A binder for this site on bacterial dimethylpropiothetin dethiomethylase faces a mixed chemical problem. The surface is mostly helical, with aromatic rings and small side chains lying among arginines and acids, so a partner has to cover nonpolar patches while accommodating charges of both signs.

The target sequence: MGTSRLRDHPDFAYTIGDFDALYRFGSAGGSRPIRTHMRQVREAIADVFEDNPEVVGREPTRLPVVDHLGRALDLGSRGDLGVLSDSLRRISDRLTWEHGYEKVPRGLVKKYGYCEIVGPKGPVVSDRIILGLVLFAPETVYPQHHHRGIQESYVAIAGEWSENDGAVHAPGSLILNEAGHEHRITTGRQSPCLLAYSWIGSPERLLTPAMRFSSPRRRVR

The starting design, an 85-residue minibinder that meets the target with two helices: MSYLEFLVRYILLLLEELIELKAELKEKIKEVKEIMKKKDDKDDEEEEEIEEMLEEIIELGEELKYTAKEIKKNLKIFKEFAKKE

All structures and outcomes here are computed rather than measured, so helping or hurting refers to how a model rates the predicted interface. Each variant is made from the best design so far, called the reference, and compared with it. Changes are always in the binder.

We begin with Y3W, R9H and E59D. On helix 1, Y3 lies against target R7 and A13, while R9 contacts target Y14 and pairs with D18. On helix 2, E59 grazes target R35 and R39. The combination is expected to hurt badly. W3 reaches target F49 and D59 pairs with target R32 and R35, but H9 loses the salt bridge, and binder Y10, Y66 and I77 lose packing. The bulkier ring may shift the binder, though no single change can be blamed.

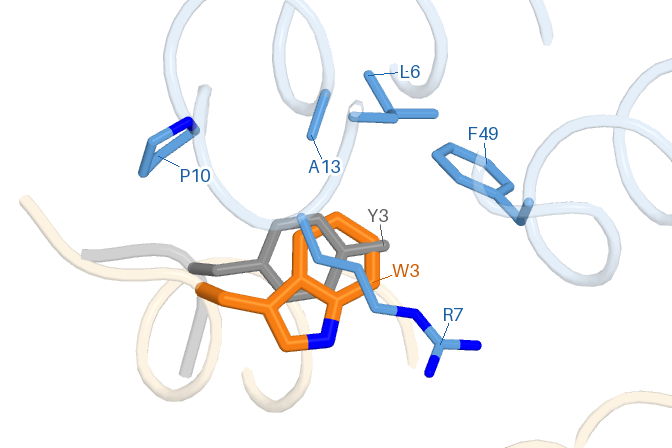
Y3W near target R7, A13 and F49, with the old side chain gray, the new one orange and target residues blue. Only one of the repeated predictions is pictured each time, with dashes for its possible hydrogen bonds; only those that persist from model to model count as bonds in the text.

Y3N and R9Y alter the same helix 1 positions, now alongside E63R. Binder E63 rests on target F25 and forms salt bridges with R39 and R42. This variant is also expected to hurt greatly. The model cannot place it reliably, so there are no contacts to read, but an arginine facing two target arginines is a plausible source of repulsion.

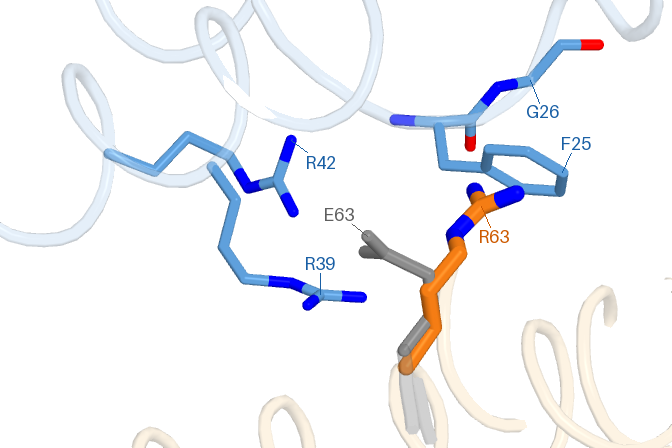
E63R, overlaid on the reference pose, near target F25, R39 and R42.

Consider F6W, R9K and K73E. Binder F6 sits among target A13, Y14 and F49, R9 pairs with target D18, and K73 on helix 2 pairs with target D47 and E50. Binding is predicted to suffer heavily, and again the placement is uncertain. Crowding at position 6 or an acid facing two acids could each contribute.

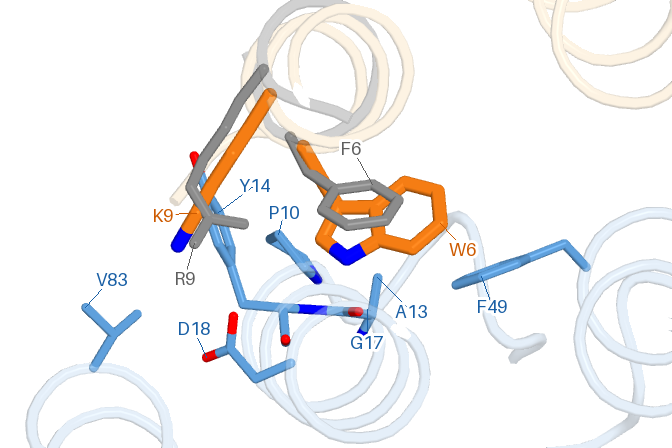
F6W and R9K, overlaid on the reference pose, near target A13, Y14, D18 and F49.

M1R and R9H replace the terminal methionine, which touches target P10 and Y14, and the arginine paired with target D18. They are expected to make little difference. Both new side chains still contact Y14, although R1 approaches the like charge of target R90. The D18 salt bridge disappears, as do two on helix 2, suggesting that some ion pairs add little. This is common where water competes for the charges.

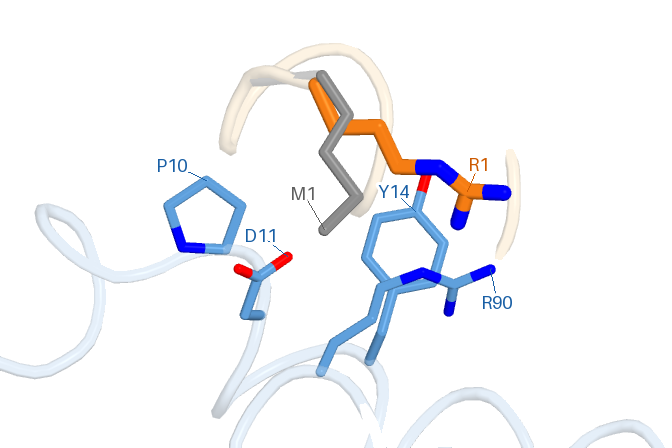
M1R beside target P10, D11, Y14 and R90.

In E16Q with E63D, the first glutamate has no stable target partner, while the second contacts target F25, R39 and R42. This pair is expected to help, and it becomes the reference. D63 leaves F25 but keeps both salt bridges. Binder L13 now meets target A21 and R24, and binder E55 pairs with target R32, while Y10 and Y66 give up some contacts. The shorter acid may let the helices settle differently, but removing the charge at position 16 could matter too.

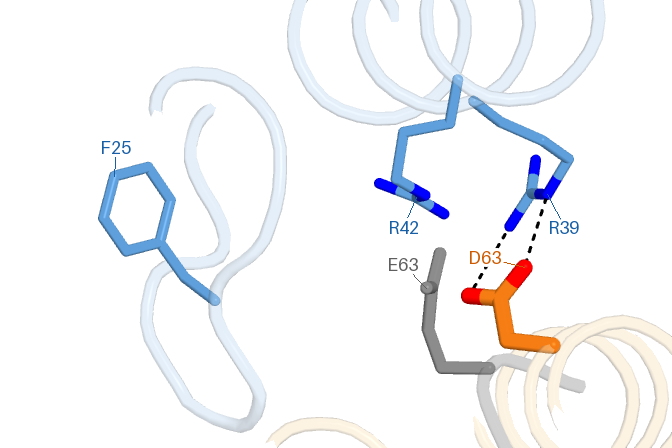
E63D with target F25, R39 and R42.

On that background come E17Y, E20V and I77L. On helix 1, E17 lies against target R24 and hydrogen-bonds to the F25 backbone, and E20 only brushes F25. On helix 2, I77 touches target R7. The set is expected to help, so all three changes join the reference. Y17 contacts target R24, F25 and R42 and hydrogen-bonds to R42, V20 rests on F25, and L77 stays with R7. A likely reason is that a ring and a small nonpolar group cover phenylalanine better than two acids do, although the changes are not tested separately.

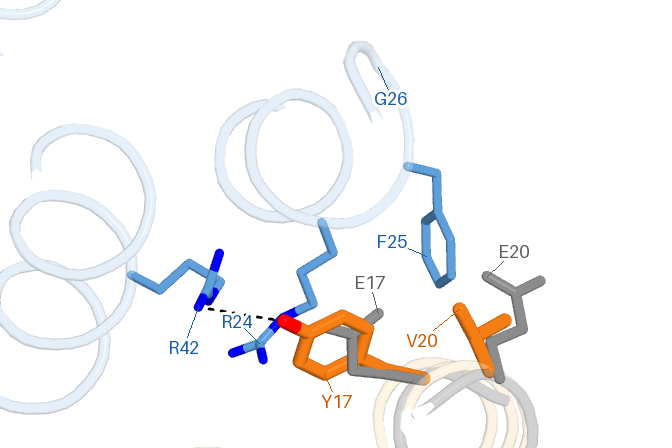
E17Y and E20V beside target R24, F25 and R42.

R9H returns with E24Q. Binder R9 contacts target Y14 and D18 and lies near R90, while E24, farther along helix 1, skims target A28. Predicted binding is about the same, and the reference stays. H9 keeps the Y14 contact and hydrogen-bonds to D18, so a salt bridge here appears dispensable.

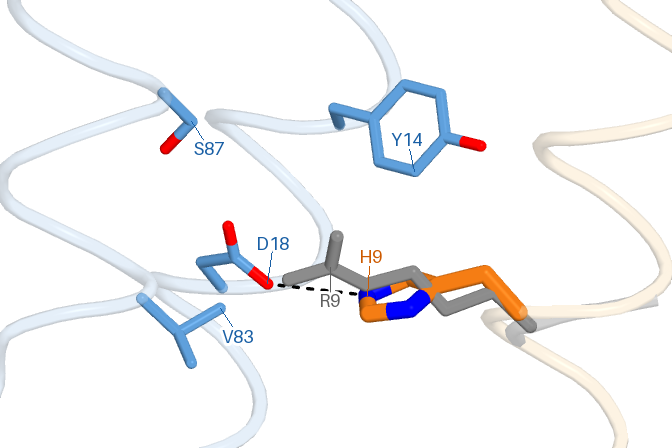
R9H near target Y14 and D18.

Now take L13I, L21Y and E56D. On helix 1, L13 lies on target A21 and F25, and L21 has no lasting contact. On helix 2, E56 packs and pairs with target R35. Together these changes are expected to hurt. Y21 hydrogen-bonds to target R24 and D56 pairs with target R32 and R35, but I13 scarcely reaches A21, and binder Y17 loses target F25 and R42. Isoleucine's branching near the backbone, or the added ring, may disturb the packing around F25.

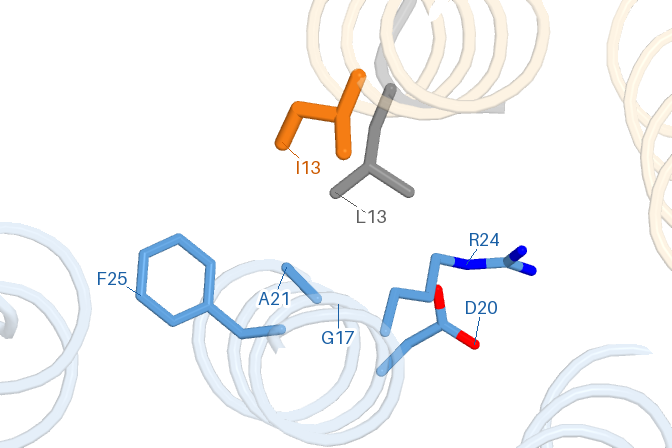
L13I near target A21, R24 and F25.

Y3F removes the hydroxyl from the ring lying against target R7 and A13, and D63R reverses the charge paired with target R39 and R42. This variant is expected to hurt. F3 retains the same packing, whereas R63 loses both salt bridges and sits near R42, which also parts from binder Y17. Charge repulsion is the likelier cause.

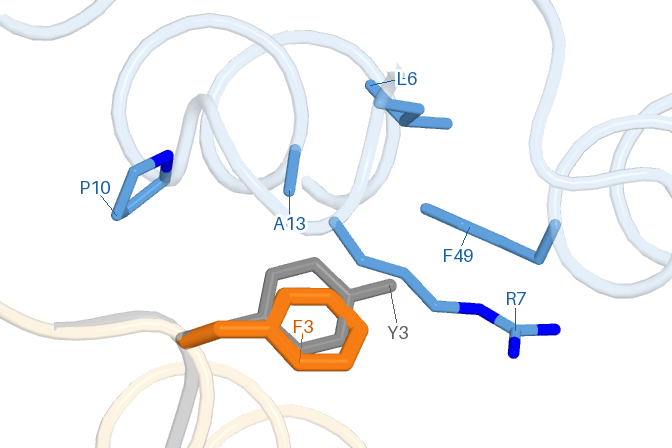
Y3F beside target R7, A13 and F49.

Another variant combines M1R, E24Q and E55Q. Binder M1 touches target P10, D11, Y14 and R90, while E24 and E55 make glancing contact with target A28 and R32, respectively. The changes are expected neither to help nor to hurt, and are not kept. R1 pairs with D11 but lies near R90, effects that may cancel. The glutamines pack against A28 and R32 without evident benefit.

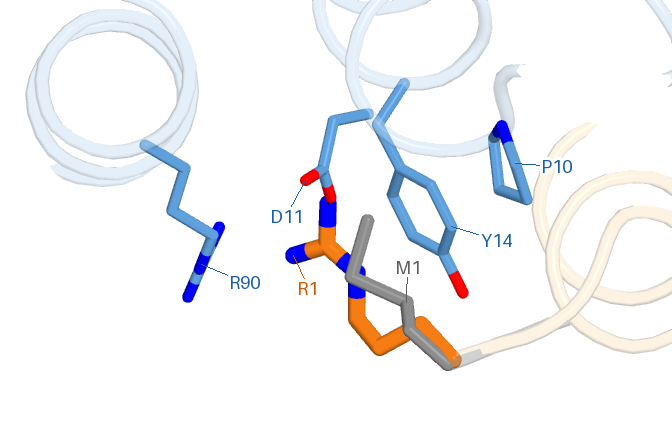
M1R among target P10, D11, Y14 and R90.

F6W, Y66I and K73L involve both helices. Binder F6 sits against target A13, Y14 and F49, Y66 touches target E43, and K73 pairs with target E50. Here the changes are expected to hurt severely. W6 keeps its neighbours and adds a hydrogen bond to the A13 backbone, but binder Y3 loses A13. I66 hardly reaches E43, and L73 touches E50 without complementing its charge. Both crowding on helix 1 and weaker contacts on helix 2 are plausible causes.

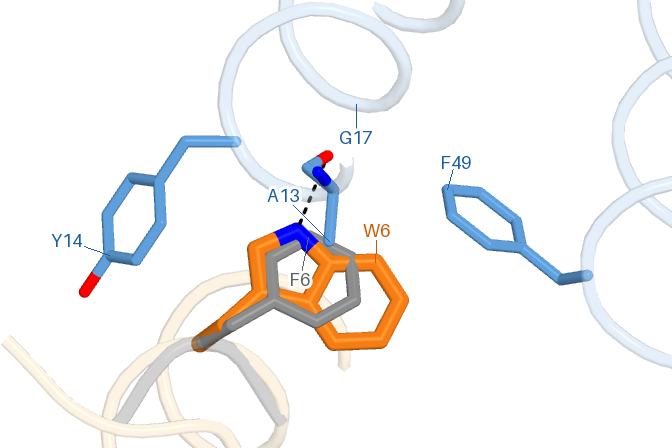
F6W among target A13, Y14, G17 and F49.

M1R appears next with E5S and E45K. Binder M1 lies on the patch around target Y14, E5 on helix 1 just reaches that ring, and E45 on helix 2 has no regular partner. Expected binding is essentially unchanged, so the reference stands. R1 again pairs with target D11 near R90, and S5 hydrogen-bonds to Y14. These new bonds may merely replace bonds to water.

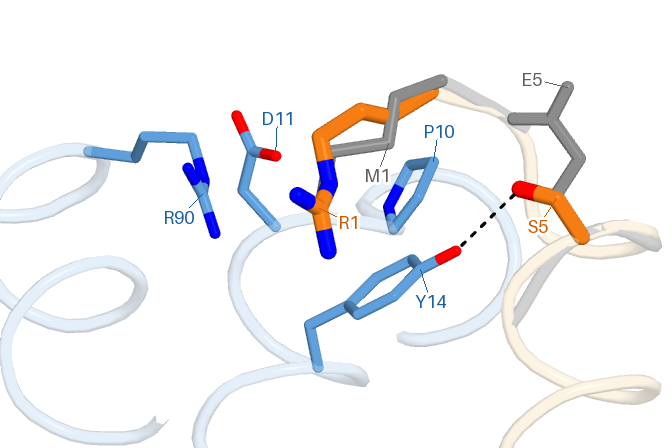
M1R and E5S near target D11, Y14 and R90.

F6M with E56D replaces the ring against target A13, Y14 and F49 and shortens the acid on target R35. The pair is expected to hurt a great deal. M6 touches the same residues and D56 keeps its salt bridge, though not its packing. Binder Y3, Y10 and L77 lose packing on target A13, G17 and R7, respectively. Flexible methionine may support this region less well than a flat ring, but E56D could share the cost.

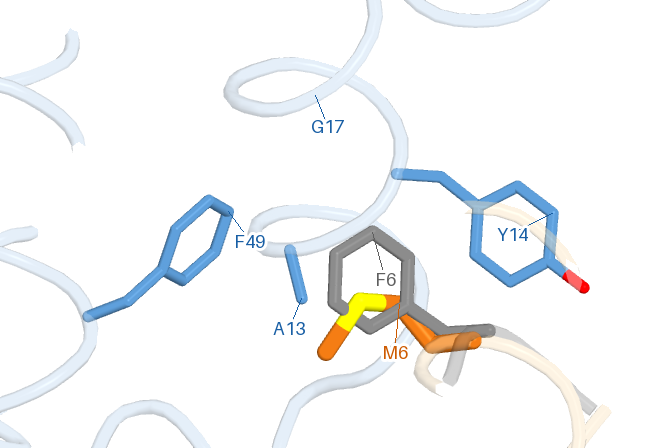
F6M with target A13, Y14, G17 and F49.

In K28F with E59D, the helix 1 lysine has no persistent target contact, and the glutamate pairs with target R35 and R39. These changes are expected to hurt. F28 finds no partner, while D59 keeps both salt bridges and adds one to target R32. Meanwhile binder Y17 and E56 lose packing on target R42 and R35, respectively, which may outweigh the extra ion pair.

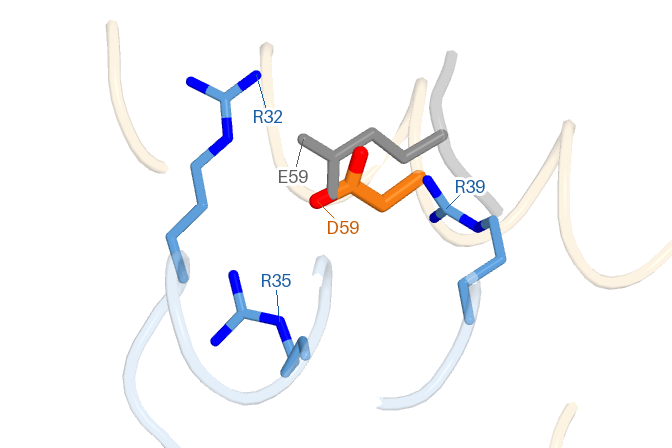
E59D facing target R32, R35 and R39.

Y17L, E55A and E59D alter the ring contacting target R24, F25 and R42, the acid skimming target R32, and the acid paired with target R35 and R39. A large loss of binding is predicted. L17 still touches R24 and R42 but loses F25 and the hydrogen bond. D59 pairs only with R32, and A55 remains marginal. Leucine's shorter reach and missing hydroxyl probably add to the cost of the shortened acid.

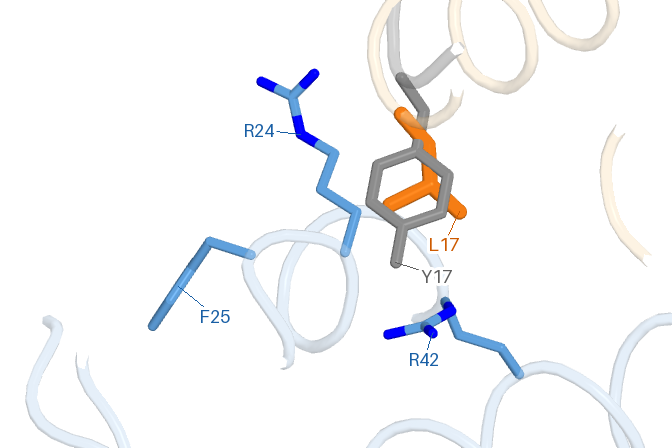
Y17L beside target R24, F25 and R42.

Y3W with E59D enlarges the ring on target R7 and A13 and shortens the acid between target R35 and R39. This pairing is expected to hurt. W3 adds target F49. D59 keeps its R35 salt bridge but holds R39 only through a backbone hydrogen bond, and binder E56 loses its salt bridge to R35. Every variant containing E59D fares worse, suggesting that glutamate's length matters, although that change is never made alone.

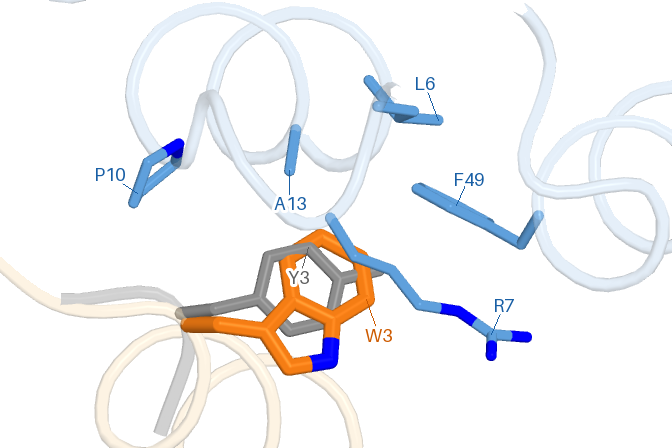
Y3W near target R7, A13 and F49.

The best design overall carries E16Q, E17Y, E20V, E63D and I77L. It is predicted to bind far better than the start, with a confidently modelled interface.

Its sequence: MSYLEFLVRYILLLLQYLIVLKAELKEKIKEVKEIMKKKDDKDDEEEEEIEEMLEEIIELGEDLKYTAKEIKKNLKLFKEFAKKE

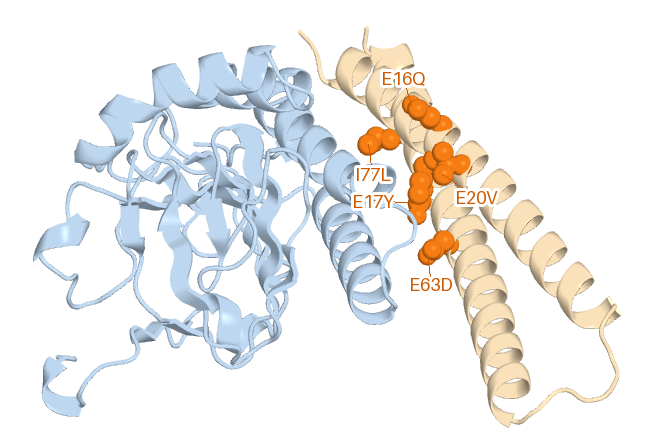
The final complex, with the target pale blue, the binder pale orange and side chains that differ from the start as orange spheres.

The predictions favor a largely aromatic and nonpolar face on helix 1. Binder Y3, F6 and Y10 cover the region around target A13, Y14, G17 and F49. Farther along, leucine at 13, neutral glutamine at 16, tyrosine at 17 and valine at 20 surround target F25, with the tyrosine also hydrogen-bonding to target R42.

On helix 2 they favor complementary charges of suitable length: glutamates at 56 and 59 and aspartate at 63 for target R35, R39 and R42, glutamate at 70 for target R24, and lysine at 73 for target E50. Binder Y66 lies against target E43, and binder L77 and F81 against target R7.

Binder positions 1, 5, 9 and 24 tolerate some polar substitutions without predicted gain. With the caution that every change comes in combination, the predictions argue against reversing the charge at 63 or 73, replacing F6 or Y17, putting tryptophan at 3 or isoleucine at 13, and shortening the acids at 56 or 59. An added contact appears to be worth little when existing packing is lost along with it.